Biochemist: The target is a glutaredoxin family protein from Flaviflexus: MYTLVVRQGCHLCEQAEISLSQLESETGLEWRSVDIDSDTRLASYSDILPVLLEGEKMKASLTSSKAALARATRPGMITRIKNSLQLN

The starting binder is a nanobody, numbered sequentially rather than by an antibody scheme: QVQLQESGGGLVQAGGSLRLSCTTSGRTSSIAMGSWFRQAPGEEREFVGAIFSSTGNTYYADSVKGRFTISRDNAKNTFYLQMNSLKTEDTAVYYCAARPLRPLSSPGRSDYWGQGTQVTVSS

Where do they meet?

Structural biologist: Mainly along the target's helix from His11 to Glu26 and its strand from Trp31 to Asp35. The nanobody's CDR2 and framework face the helix, while CDR3 follows the strand. Every structure and outcome here is computed, not measured.

Biochemist: Does F52H make the binder stickier?

Structural biologist: No, it is predicted to be about equally sticky. In CDR2, Phe52 rests against the target's Glu14, Glu17 and Ile18. Histidine keeps Glu14 and hydrogen-bonds to Glu17 but leaves Ile18, plausibly an even trade. The starting design remains our template, the best so far.

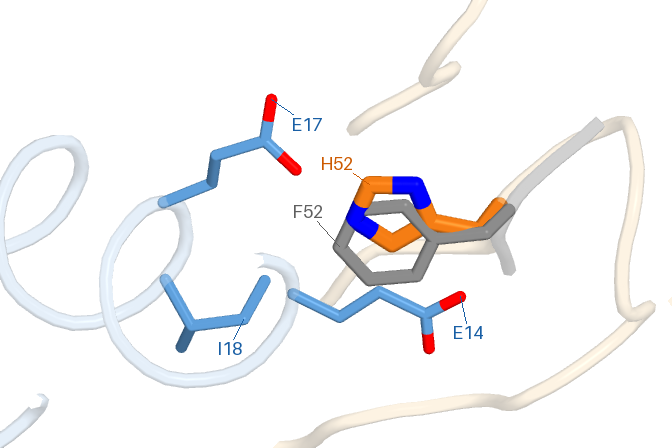
F52H beside target Glu14, Glu17 and Ile18, with the old side chain gray, the new one orange and target residues blue. Dashes in these pictures mark polar contacts in a single prediction; the text counts only contacts that most of the models share.

Biochemist: Which binds more tightly, F52W or the template?

Structural biologist: The template, by a large predicted margin. The variant cannot be placed reliably, so its contacts offer no explanation. Tryptophan may simply be too bulky against this helix.

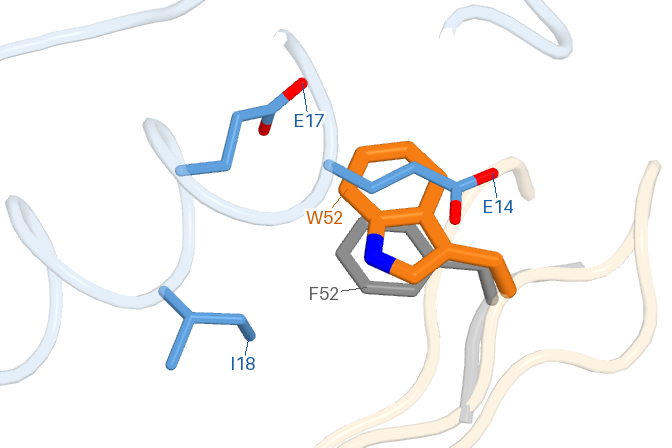
F52W with target Glu14, Glu17 and Ile18.

Biochemist: How does S105I affect affinity?

Structural biologist: No discernible effect is predicted. Neither serine nor isoleucine makes a lasting target contact from this CDR3 position, and serine stays.

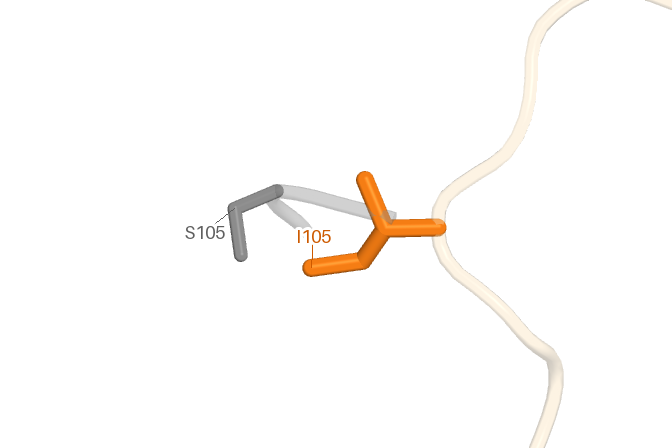
S105I, with the old binder overlaid on the new pose and no target residue close enough to draw.

Biochemist: Would binding suffer with R102L?

Structural biologist: No, predicted binding improves greatly. In CDR3, Arg102 pairs its backbone with that of target Ser33. Leucine keeps that hydrogen bond and adds another to the backbone of target Asp35. Nearby, binder Arg99 gains a bond to the backbone of target Trp31, and binder Leu104 meets target Val34. Leucine perhaps helps the whole loop settle along the strand. This becomes the template.

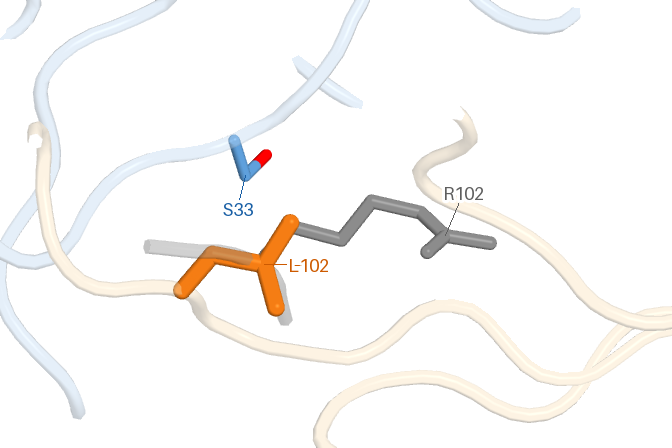
R102L with target Ser33.

Biochemist: Is the binder stickier with L104T?

Structural biologist: No, less sticky in the prediction. Leu104 lies against the target's Val34, Asp39 and Leu42. Threonine hydrogen-bonds to Asp39 but loses both hydrophobic partners, which probably matter more.

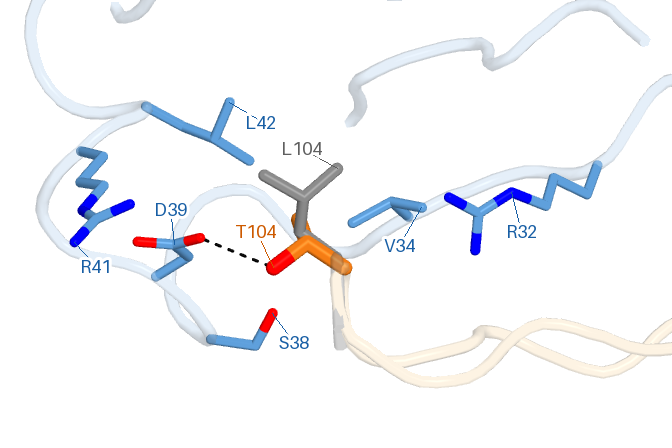
L104T with target Val34, Asp39, Leu42 and their neighbors.

Biochemist: Between S110D and the template, which holds tighter?

Structural biologist: Neither; their predicted binding looks equivalent. At this step, neither residue at binder position 110 engages the target consistently, and the mutation is dropped.

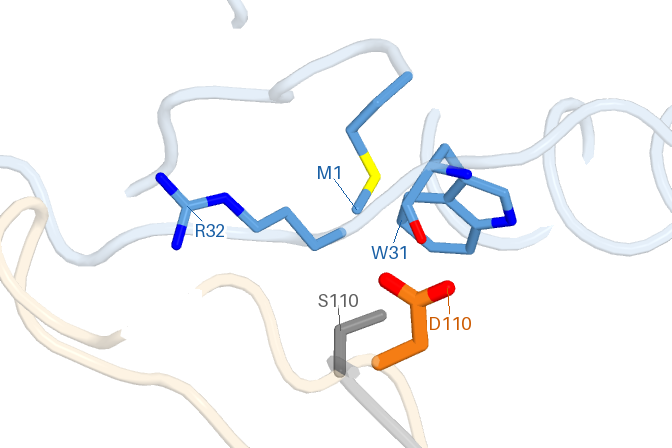
S110D with target Met1, Trp31 and Arg32.

Biochemist: What does M33H do to affinity?

Structural biologist: Predicted affinity decreases. Met33 in CDR1 only grazes the target's Ile18 and Ser21, whereas histidine leans on its Glu17. The framework meanwhile loses contacts with target Ser21 and Ser25, suggesting a poorer seat on the helix.

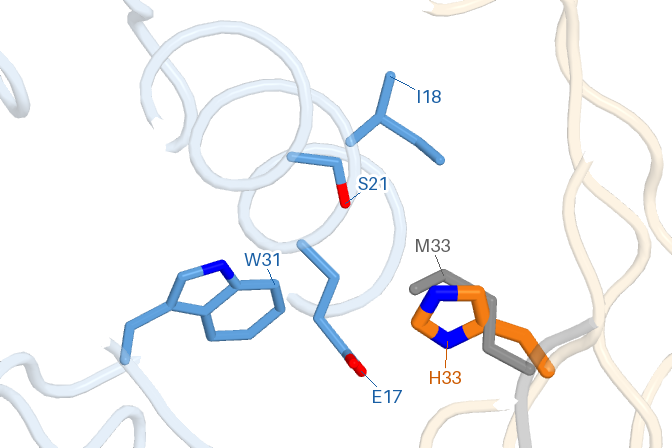
M33H with target Glu17, Ile18, Ser21 and Trp31.

Biochemist: Would Y59A hurt binding?

Structural biologist: No, it is expected to hold steady. Tyr59 in CDR2 hydrogen-bonds to the target's His11 and Glu14 and also touches its Gln15 and Ile18. Alanine retains only Ile18. The contacts do not explain why that loss is tolerated. The template keeps tyrosine.

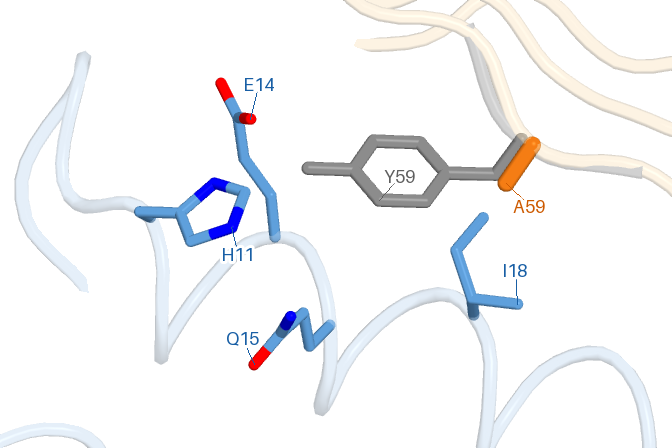
Y59A with target His11, Glu14, Gln15 and Ile18.

Biochemist: Does L101H give a stickier binder?

Structural biologist: No, it is modelled as far less sticky. Leu101 nestles among the target's Val6, Gln8, Ser33, Val34 and Asp35. Histidine reaches only Gln8, and CDR3 loses hydrogen bonds to the target backbone at Trp31 and Ser33. A polar ring seems to fit poorly here, loosening the surrounding loop.

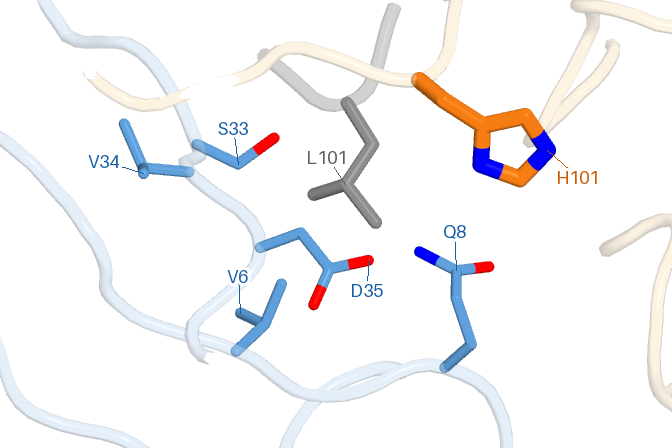
L101H with target Val6, Gln8, Ser33, Val34 and Asp35.

Biochemist: Compare D111K with the template: which binds more tightly?

Structural biologist: The variant, according to the prediction. Asp111 in CDR3 puts a negative charge near the target's Glu24. Lysine lies against that glutamate and forms a salt bridge, presumably turning repulsion into attraction. D111K joins R102L in the template.

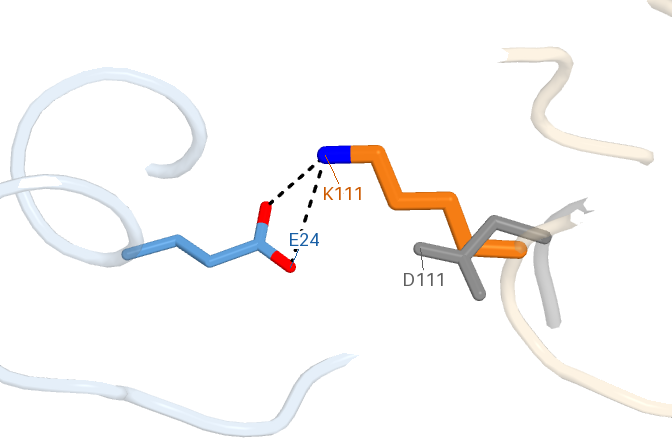
D111K with target Glu24.

Biochemist: What is the effect of L101N on affinity?

Structural biologist: Computed affinity falls. Asparagine gives up leucine's broad contact and merely brushes the target's Gln8 and Asp35. Binder Leu102 loses its backbone bond to Asp35, and binder Arg99 switches partners. Asparagine is close to leucine in size, so hydrophobic character probably counts here.

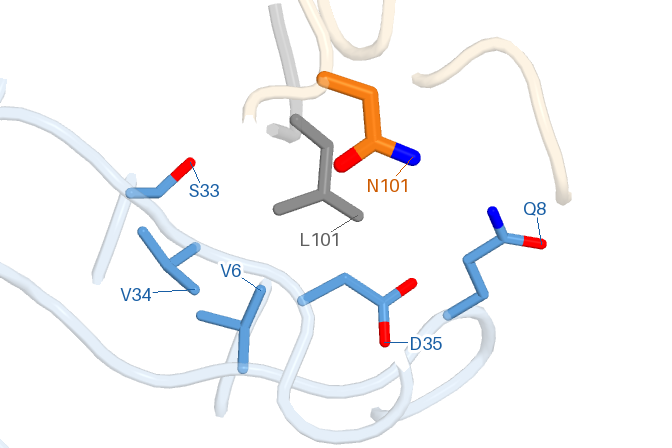
L101N with target Val6, Gln8, Ser33, Val34 and Asp35.

Biochemist: If R109K were made, would binding suffer?

Structural biologist: No, predicted binding holds steady. The mutation preserves the charge, and neither side chain has a stable partner on the target. Arginine stays.

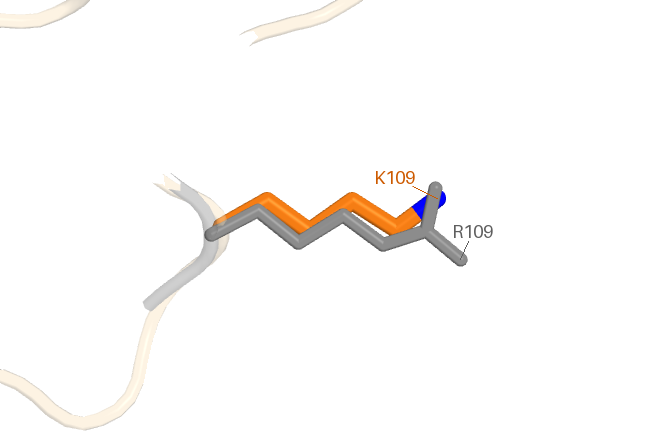
R109K, with no target residue near enough to draw.

Biochemist: Does L104Q make it stickier?

Structural biologist: No, it is expected to be less sticky. Glutamine just skims target Ser38, giving up leucine's backbone bond to target Arg32 and its contacts with target Val34, Asp39 and Leu42. As with threonine, a polar side chain appears ill suited to this partly hydrophobic patch.

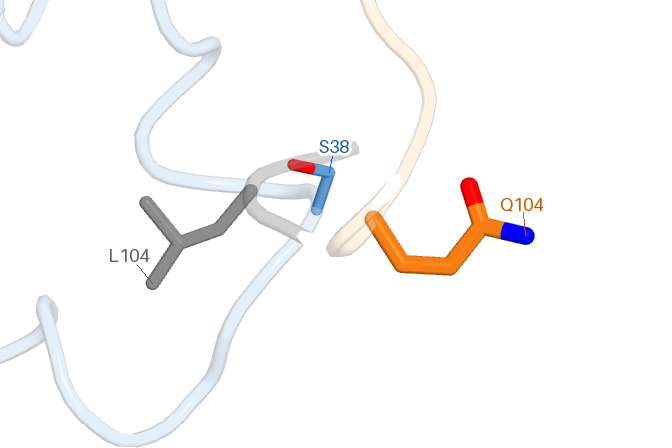
L104Q with target Ser38, the old binder overlaid on the new pose.

Biochemist: Which is the tighter binder, Y59V or the template?

Structural biologist: The template is predicted to be tighter. Valine touches only target Ile18, losing tyrosine's hydrogen bonds to target His11 and Glu14. Alanine loses those too without penalty, so they cannot be the whole explanation. Valine's branched shape might matter, or the changed template might.

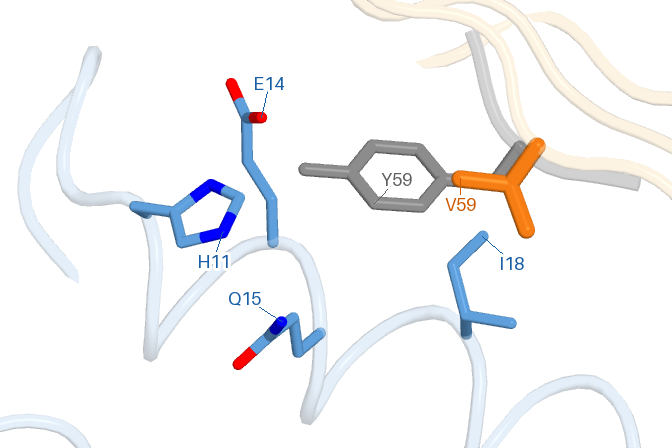
Y59V with target His11, Glu14, Gln15 and Ile18.

Biochemist: How does affinity respond to A50M?

Structural biologist: Predicted affinity drops sharply. Ala50 in CDR2 scarcely reaches target Ile18. Methionine presses against it, but binder Thr55 leaves target Gly9, and binder Tyr59 loses its hydrogen bond to target His11. The extra bulk may wedge CDR2 away.

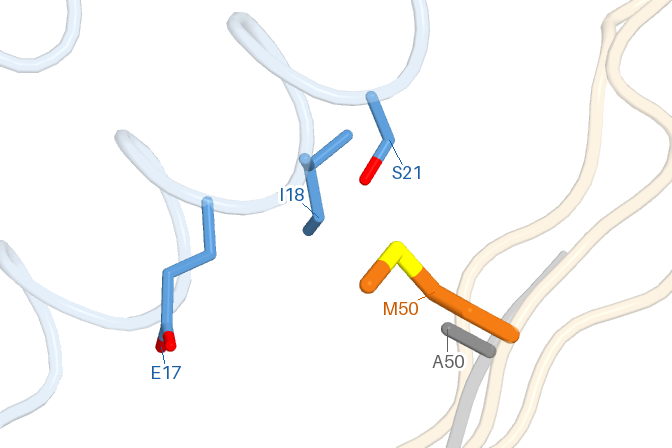
A50M with target Glu17, Ile18 and Ser21.

Biochemist: Would binding suffer from A32H?

Structural biologist: No, modelled binding improves. Ala32 in CDR1 has no regular partner, while histidine touches and hydrogen-bonds to target Glu17, likely a useful added anchor. Binder Met33 also reaches that glutamate, and binder Leu102 regains its backbone bond to target Ser33. The mutation is kept.

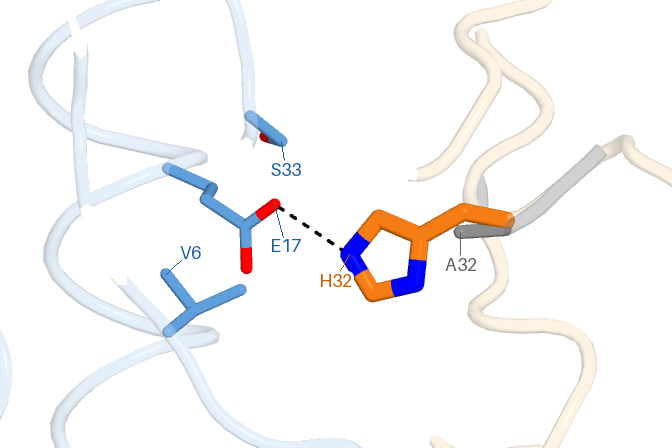
A32H with target Val6, Glu17 and Ser33.

Biochemist: Which design is best overall?

Structural biologist: A32H+R102L+D111K, which has a confidently modelled interface and is predicted to bind far better than the start: QVQLQESGGGLVQAGGSLRLSCTTSGRTSSIHMGSWFRQAPGEEREFVGAIFSSTGNTYYADSVKGRFTISRDNAKNTFYLQMNSLKTEDTAVYYCAARPLLPLSSPGRSKYWGQGTQVTVSS

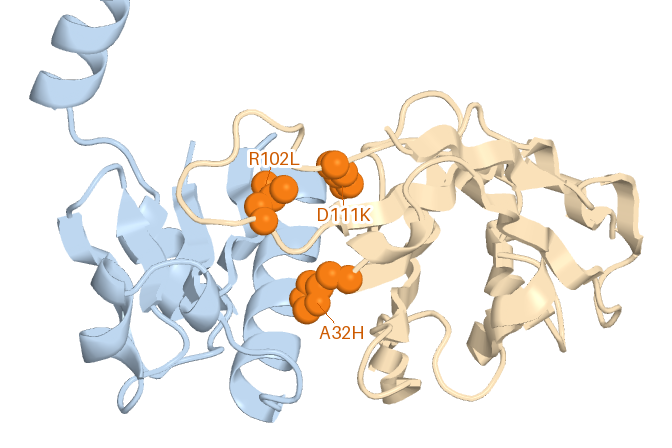
The final complex, with the target pale blue, the binder pale orange and side chains that differ from the start as orange spheres.

Biochemist: So what does this target want from a binder?

Structural biologist: The predictions favor a CDR3 whose backbone pairs with the target's strand. Leucine is preferred to arginine at binder position 102, flanked by leucines at 101 and 104 that cover the surface around target Val34 and Leu42. They also favor partners for the helix's acidic residues: a positive charge at binder position 111 for target Glu24, and a hydrogen-bonding histidine at 32 for target Glu17.

The binder's Phe47, Phe52 and Tyr59 cover the helix around target Ile18, although histidine at 52 and alanine at 59 are tolerated. On the binder, the predictions argue against polar replacements at 101 or 104, extra bulk at 50 or 52, histidine at 33, valine at 59, and a negative charge facing the target's Glu24.